Mutating a minibinder against a STAS domain-containing protein

The target is a STAS domain-containing protein from Vibrionaceae.

Target sequence: MGFSLGEQLDITQVMDLKDRLQAELEQSDSLLIDGSEVSRVDAPGLQLLLTARNLCNNQSIGWKWEGASGELVGAAKTLGLIEPLGLVDFAE

Starting binder: DDDDDEEELYKLFLKVLIKFGKKLLKEFGDDDIEEMVEFYKKVAKKVPPKVQKKVLESPEFKKALKEIPQ

Co-folded model of the target and the binder:
């Protein structure tokens, strides 16, 4: 089942996103992430995703992107997180 | 003068970001990061965007991100 990051992957949404991610990871063997609508992103948002990726890896939960906006990809590039977040296919 | 203030804000923002990442890693399966979120918001308001960008691009922050297991 898809998991949408919404429009704001940033400090204003990080608490809600954490709770939503936590619930999804308790119920699924894989996480399919839709980041195509992300228009605002900051470091806390990306740190949340990196932490979620770590949990998926530790619990053998699949981590796959359904889509990623230019804003998300650009921010990930700036922080050196393209490979850690599994965004290589979107970074070209 | 103003350079001293900028350097202190750089160090503060870097510290807050690293602490935020460590808190998430430690407490992701737990309940409440609200206090850290509010503290981040307060610090980010004080730090000019130019200084924030310098921190995000810094070798120290990027190194801290790589120390989070992937």
């Amino acid at each position: 089942m898809g998991f949408s990051l919404g429009e704001q992957l940033d400090i204003t949404q990080v608490m809600d996103l954490k709770d939503r991610l936590q619930a999804e990871l308790e119920q699924s063997d894989s996480l399919l992430i839709d980041g195509s609508e992300v228009s605002r992103v900051d470091a806390p948002g990306l740190q949340l995703l990196l932490t979620a990726r770590n949990l998926c890896n530790n619990q053998s939960i699949g981590w796959k992107w359904e889509g990623a906006s230019g804003e998300l990809v650009g921010a990930a590039k700036t922080l050196g997180l393209i490979e850690p977040l599994g965004l290589v296919d979107f970074a070209e | 003068d103003d350079d001293d203030d900028e350097e202190e804000l750089y160090k503060l923002f870097l510290k807050v970001l690293i602490k935020f990442g460590k808190k998430l890693l430690k407490e992701f399966g737990d309940d409440d990061i609200e206090e850290m979120v509010e503290f981040y918001k307060k610090v980010a308001k004080k730090v000019p965007p130019k200084v924030q960008k310098k921190v995000l691009e810094s070798p120290e922050f990027k190194k801290a991100l790589k120390e989070i297991p992937q």

All structures and outcomes here are computed rather than measured, so read every effect on binding as a prediction.

Problem 1. The starting binder is the current lead. What does Phe20Asn + Phe28Gln + Gly29Leu do to it?

Solution. The predicted loss is large, and the mutations are dropped. In the lead, Phe20 rests on target Ile11, Val14 and Pro44, while Phe28 reaches from a loop to a patch including target Leu48 and Leu55. Polar amides probably suit these greasy surfaces poorly, but the variant cannot be placed reliably, so no single mutation can be blamed.

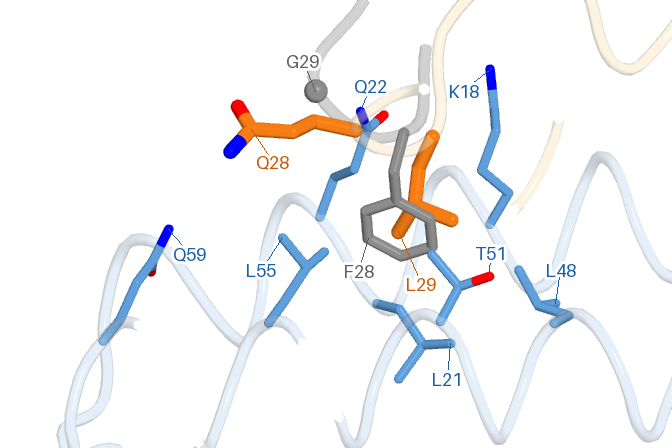
Phe28Gln + Gly29Leu near target Lys18, Gln22, Leu48 and Leu55, with old side chains gray, new ones orange and target residues blue. Each close-up shows one of several predicted models, with close polar atoms joined by dashes; only those that persist from model to model count as bonds in the text.

Problem 2. How does the binder fare with Phe28Leu + Val37Tyr + Leu65Met?

Solution. The calculation strongly disfavors it, and the lead stands. Besides altering the loop, this trial replaces Val37, which meets target Ile11 and Met15, and Leu65, which meets target Leu79 and Leu81. Tyrosine may crowd a space suited to valine, though there is no dependable pose to check.

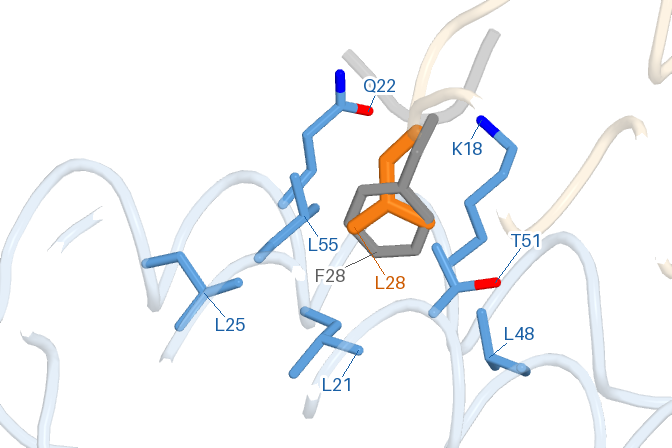
Phe28Leu beside target Lys18, Gln22, Leu48 and Leu55.

Problem 3. What follows from Gly21Phe + Leu24Val + Leu65Ile?

Solution. This variant is predicted to bind far more weakly and is discarded. On the lead's first helix, Gly21 grazes target Gln47, and Leu24 lies against target Gln47, Leu48 and Thr51. A ring might not fit in place of glycine, and valine has less reach than leucine, but the new binding arrangement is uncertain.

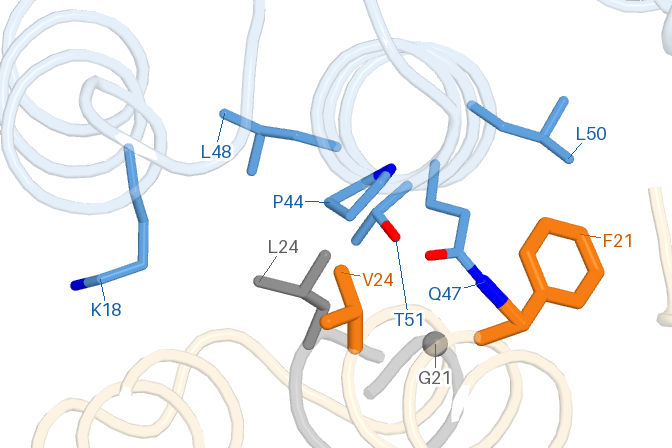
Gly21Phe + Leu24Val near target Gln47, Leu48 and Thr51.

Problem 4. Is Leu25Gln + Ile33Tyr + Lys62Trp expected to help or hurt?

Solution. It is expected to hurt, so the lead stays. Tyr33 keeps isoleucine's contacts with target Met15 and Lys18 and adds a hydrogen bond to the backbone of target Val14. Trp62 trades lysine's hydrogen bond to the backbone of target Thr78 for contact with target Leu50, Leu79 and Leu81. Meanwhile, binder Phe61 loses target Leu79 and binder Leu65 loses target Leu81, suggesting that tryptophan displaces existing packing.

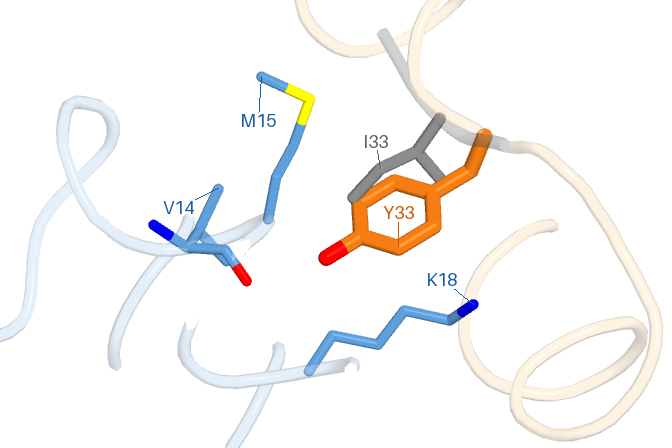
Ile33Tyr with target Val14, Met15 and Lys18.

Problem 5. What is the effect of Ile33Trp + Lys41Val + Gln70Tyr?

Solution. The modelled interface deteriorates, and nothing is kept. Binder positions 33 and 41 retain their partners, while Tyr70 leans on target Asn54 in place of a backbone hydrogen bond to target Asn57. The binder's loop also loses backbone hydrogen bonds to target Lys18 and Gln22, which may contribute.

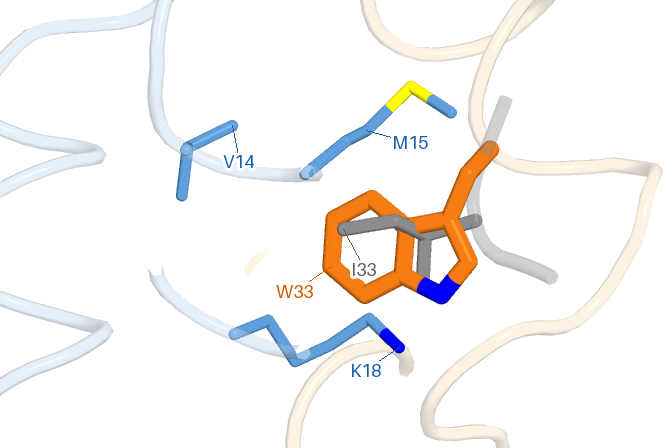
Ile33Trp with target Val14, Met15 and Lys18.

Problem 6. How does Pro69Ala compare with the current lead?

Solution. It brings a predicted gain and becomes the current lead. Proline touches target Asn54, whereas alanine meets target Leu50. Neighboring binder Ile68 gains contact with target Thr51 and a backbone hydrogen bond to Asn54, although binder Asp31 loses its bond to target Lys18. Proline restricts the backbone, so its removal plausibly lets the end of the fourth helix settle better.

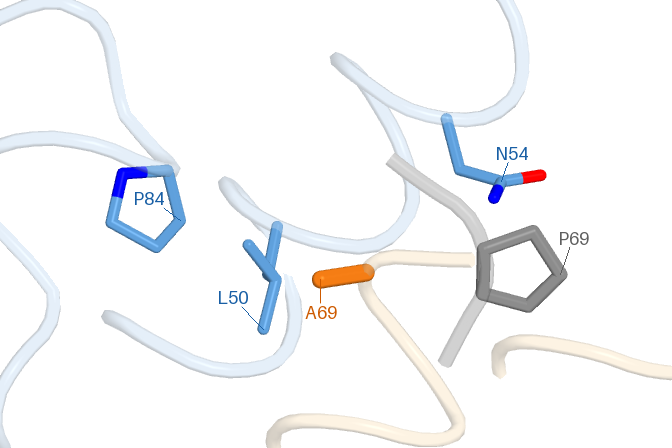
Pro69Ala near target Leu50, Asn54 and Pro84.

Problem 7. What happens with Glu27Asp + Lys63Ala + Ile68Leu?

Solution. The modelled interface improves, and all three mutations are carried forward. Leu68 keeps isoleucine's contacts with target Leu50 and Thr51 and adds target Gln47, while giving up the backbone hydrogen bond to Asn54. Binder Leu24 also gains target Lys18. Positions 27 and 63 have no lasting target contact, making leucine's shape a plausible but unisolated cause.

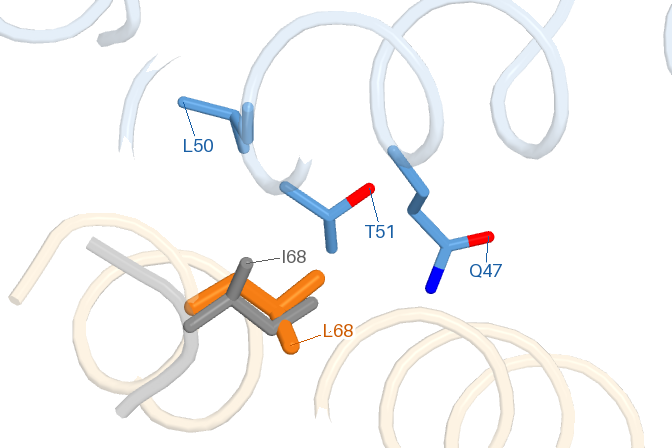
Ile68Leu against target Gln47, Leu50 and Thr51.

Problem 8. Where does Phe20Asp + Leu24Gly + Phe28Leu leave the binder?

Solution. Much weaker binding is predicted, and the lead is retained. In the lead, these side chains cover a largely hydrophobic surface including target Ile11, Val14, Leu48 and Leu55. Aspartate would bring charge to it, and glycine removes a side chain and tends to loosen helices. These remain inferences, since no reliable complex emerges.

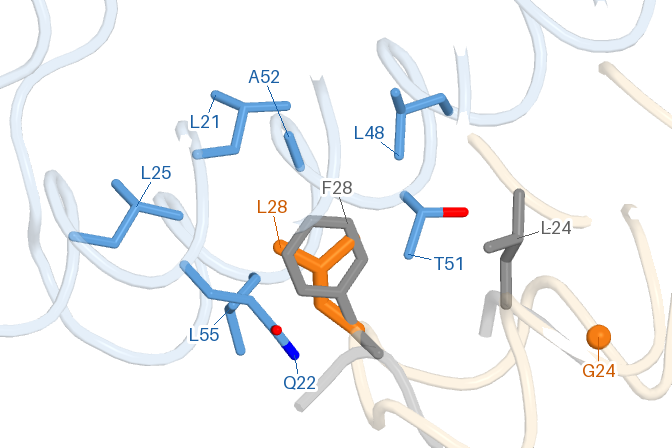
Leu24Gly + Phe28Leu near target Leu21, Leu48, Thr51 and Leu55.

Problem 9. Is Asp1Ser + Asp2Glu + Ala64Ser expected to help or hurt?

Solution. It is expected to help, and all three join the current lead. None of these binder positions touches the target consistently, before or after, so the contacts do not explain the result.

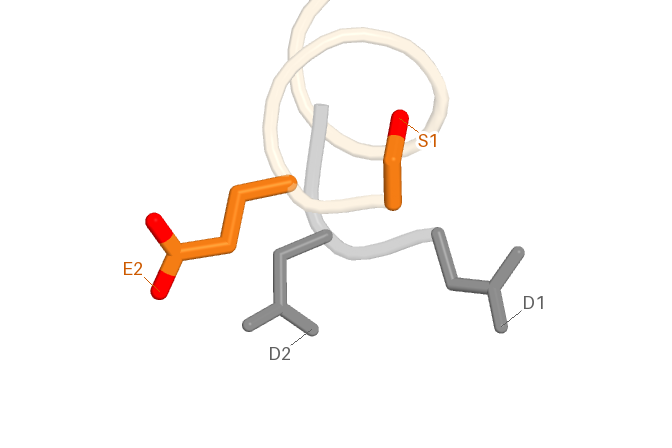
Asp1Ser + Asp2Glu, with no target residue near enough to draw.

Problem 10. What does Phe28Ile do by itself?

Solution. The result is a predicted loss, so phenylalanine stays. Its ring contacts target Lys18, Leu21, Gln22, Leu48, Thr51, Ala52 and Leu55, and its backbone hydrogen-bonds to Lys18. Isoleucine retains only the packing against Lys18. The shorter, branched side chain apparently leaves this pocket unfilled, with no new contacts to compensate.

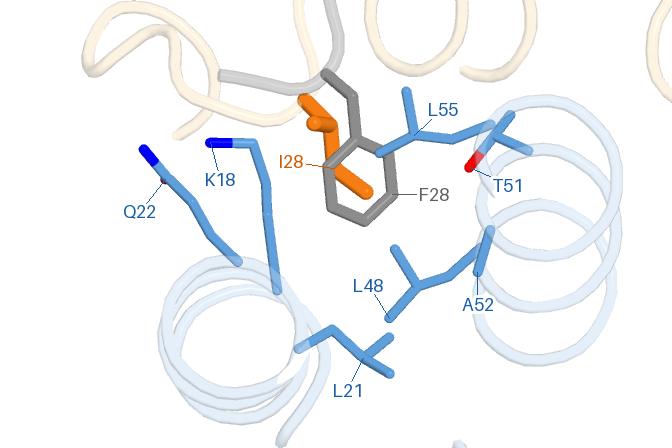
Phe28Ile among target Lys18, Leu21, Leu48 and Leu55.

Problem 11. What does Asp4Glu do by itself?

Solution. Predicted binding is essentially unchanged, and the mutation is not adopted. Neither residue engages the target from this early part of the first helix, and the charge is conserved.

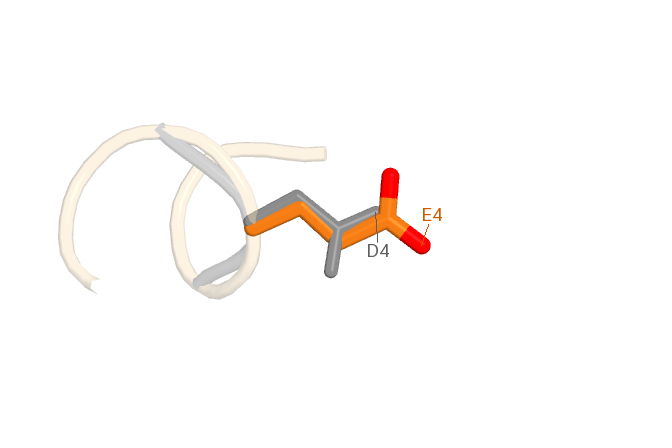
Asp4Glu, with no target residue within drawing distance.

Problem 12. How does the calculation treat Phe20Trp + Asp30Ser + Leu65Tyr?

Solution. It strongly disfavors the combination, leaving the lead in place. Each new residue keeps its predecessor's partners, and Trp20 adds contact with target Gln47 and a hydrogen bond to the backbone of target Pro44. However, binder Leu24 loses target Lys18 and Gln47, and binder Phe61 loses target Ala43. The larger rings may disturb their neighbors, though the contacts hardly explain so large an effect.

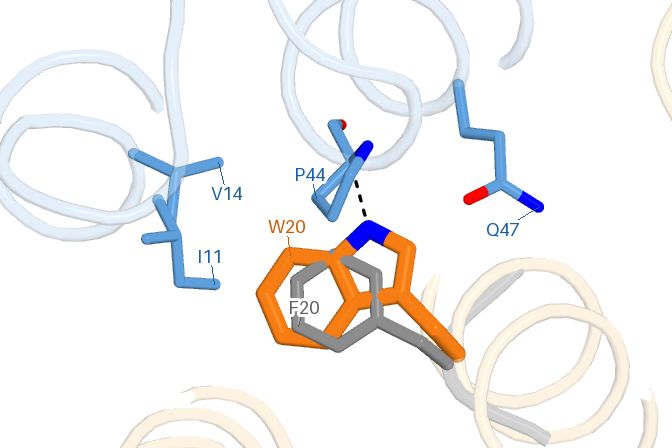
Phe20Trp beside target Ile11, Val14, Pro44 and Gln47.

Problem 13. What comes of Leu24Val + Gly29Asp + Leu68Ala?

Solution. The modelled interface deteriorates sharply, and the variant is set aside. Val24 holds none of leucine's contacts, and Asp29 lacks glycine's backbone hydrogen bond to target Gln22. Ala68 makes a backbone hydrogen bond to target Asn54 but no longer covers target Gln47, Leu50 and Thr51. A new salt bridge from binder Asp30 to target Lys18 seems insufficient to replace the lost packing.

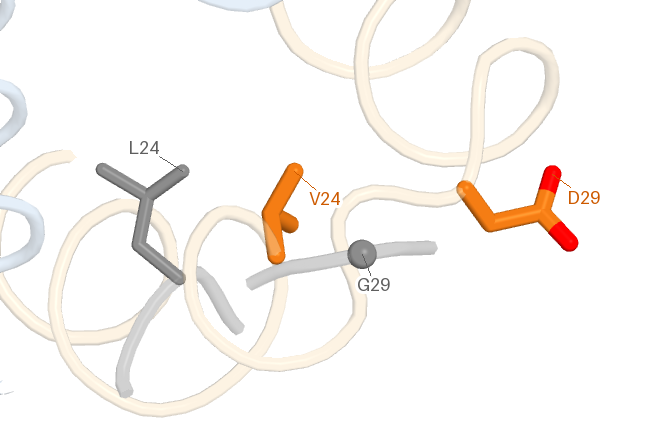
Leu24Val + Gly29Asp, with the old binder overlaid on the new pose and no target residue close enough to draw.

Problem 14. How does the binder respond to Phe20His + Asp30Asn + Leu65Tyr?

Solution. These mutations are expected to hurt greatly and are dropped. The lead's Phe20 sits on nonpolar target residues, as does its Leu65, against target Leu50, Leu79 and Leu81. Histidine and tyrosine would add polar groups to both patches, a possible mismatch, but the variant's placement is too uncertain to tell.

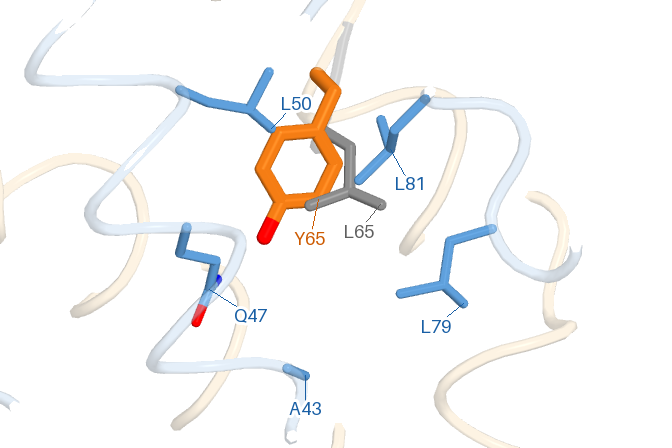
Leu65Tyr, with the variant overlaid on the earlier design's pose, near target Leu50, Leu79 and Leu81.

Problem 15. What is predicted for Lys15Ser + Gly29Lys + Val37Ala?

Solution. The variant is predicted to bind more weakly, so the lead holds. Binder position 15 has no steady partner either way. Lys29 loses the backbone hydrogen bond to target Gln22, and Ala37 keeps target Met15 but loses Ile11. Binder Phe28 also parts from target Thr51 and Ala52, perhaps because the loop's shape relies on glycine's flexibility.

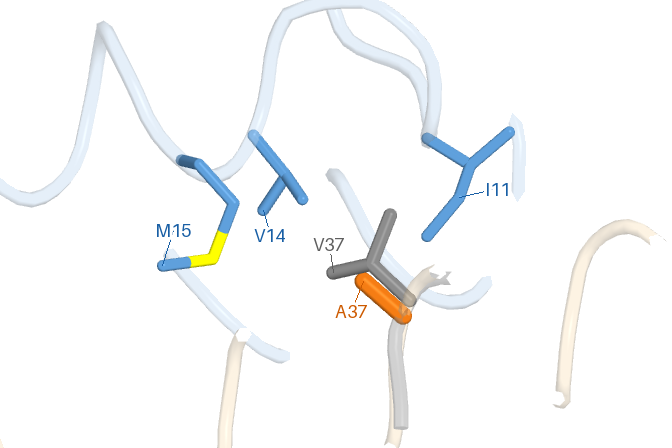
Val37Ala near target Ile11, Val14 and Met15.

Problem 16. How does Leu24Tyr + Phe28Lys + Leu68Ile compare with the current lead?

Solution. It is disfavored by the calculation and goes no further. Tyr24 preserves leucine's contacts and adds a hydrogen bond to the backbone of target Pro44, while Ile68 keeps the same partners. Lys28, however, has no stable hold on the target, and binder Asp30 loses its backbone hydrogen bond to target Lys18. The loop's losses may outweigh the additions.

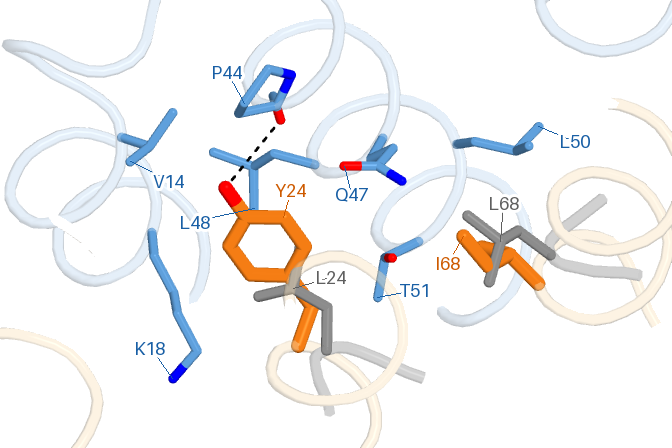
Leu24Tyr + Leu68Ile with target Pro44, Gln47, Leu50 and Thr51.

Problem 17. What is the effect of Phe28Glu alone?

Solution. Predicted binding stays about level, and the lead keeps phenylalanine. Glutamate makes none of the ring's contacts, but in the new pose binder Asp27 forms a salt bridge with target Lys18 and a hydrogen bond to target Gln22, and binder Asp30 meets target Met15. These may offset the lost packing, so the ring appears replaceable when the loop finds another grip.

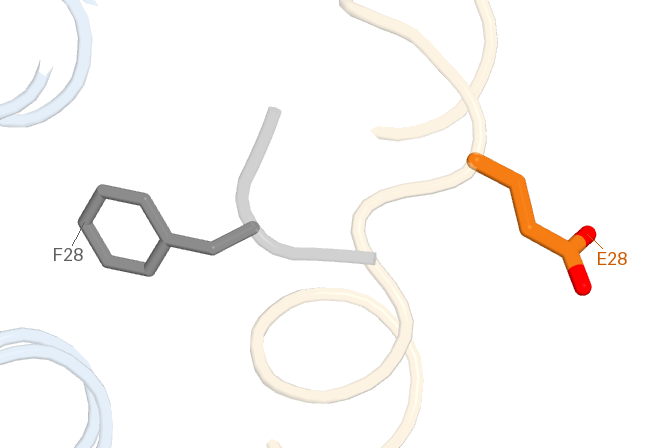
Phe28Glu, with the old binder superimposed on the new pose and no target residue near enough to show.

Problem 18. Is Leu68Tyr expected to help or hurt?

Solution. It is expected to hurt, and leucine remains. Whereas leucine nestles against target Gln47, Leu50 and Thr51, tyrosine only brushes Leu50 and Asn54. Binder Gln70 also loses its backbone hydrogen bond to target Asn54. The long, rigid ring probably fits this site poorly.

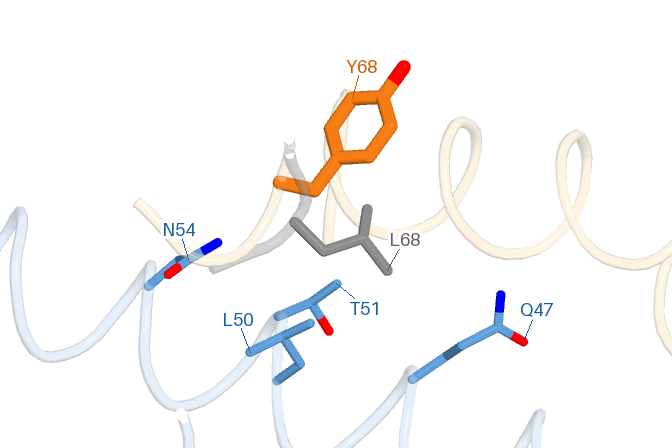
Leu68Tyr near target Gln47, Leu50, Thr51 and Asn54.

Problem 19. What follows from Leu24Ile + Asp32Ser + Val37Ala?

Solution. This trial gives a predicted loss and is not kept. Ile24 retains target Leu48 and Thr51 but loses Lys18 and Gln47. Ala37 merely skims target Ile11, where valine contacts both Ile11 and Met15, and binder position 32 still lacks a steady partner. Reduced reach at 24 and 37 is a likely cause, though their effects cannot be separated.

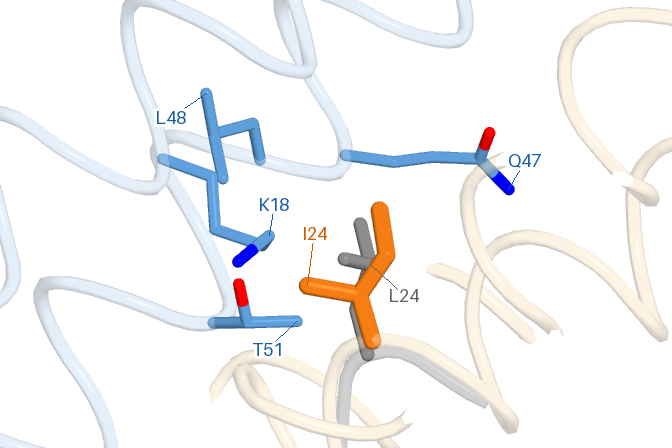
Leu24Ile beside target Lys18, Gln47, Leu48 and Thr51.

The best design overall comes from trial 9 and is predicted to bind far more tightly than the start, with a confidently modelled interface. It carries Asp1Ser + Asp2Glu + Glu27Asp + Lys63Ala + Ala64Ser + Ile68Leu + Pro69Ala.

Final binder: SEDDDEEELYKLFLKVLIKFGKKLLKDFGDDDIEEMVEFYKKVAKKVPPKVQKKVLESPEFKASLKELAQ

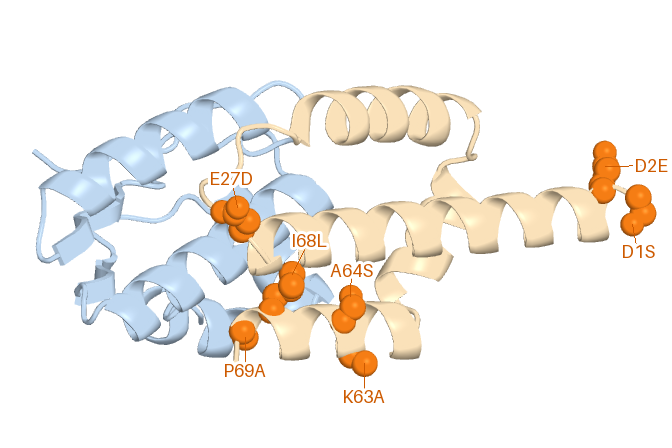
The whole final complex, with the target pale blue, the binder pale orange and side chains that differ from the start as orange spheres.

The predictions favor a binder with closely fitted hydrophobic side chains. On the first helix, that means Phe20 against target Ile11, Val14 and Pro44, and Leu24 across target Lys18, Gln47, Leu48 and Thr51. On the second, Ile33 and Val37 cover target Met15. On the fourth, Leu65 meets target Leu50, Leu79 and Leu81, and Leu68 meets target Gln47, Leu50 and Thr51, with alanine preferred to proline at 69. In the binder's loop, Phe28 fills the pocket around target Leu48 and Leu55 while the backbone bonds to target Lys18 and Gln22, although glutamate at 28 does about as well through different loop contacts.

Single mutations argue against isoleucine at binder position 28 and tyrosine at 68. Combined mutations argue, less specifically, against polar residues at 20, shorter side chains at 24 and 37, replacing Gly29, and large rings at 33 or 65. An added hydrogen bond is not enough for a predicted gain: several variants acquire one, lose packing elsewhere and are disfavored.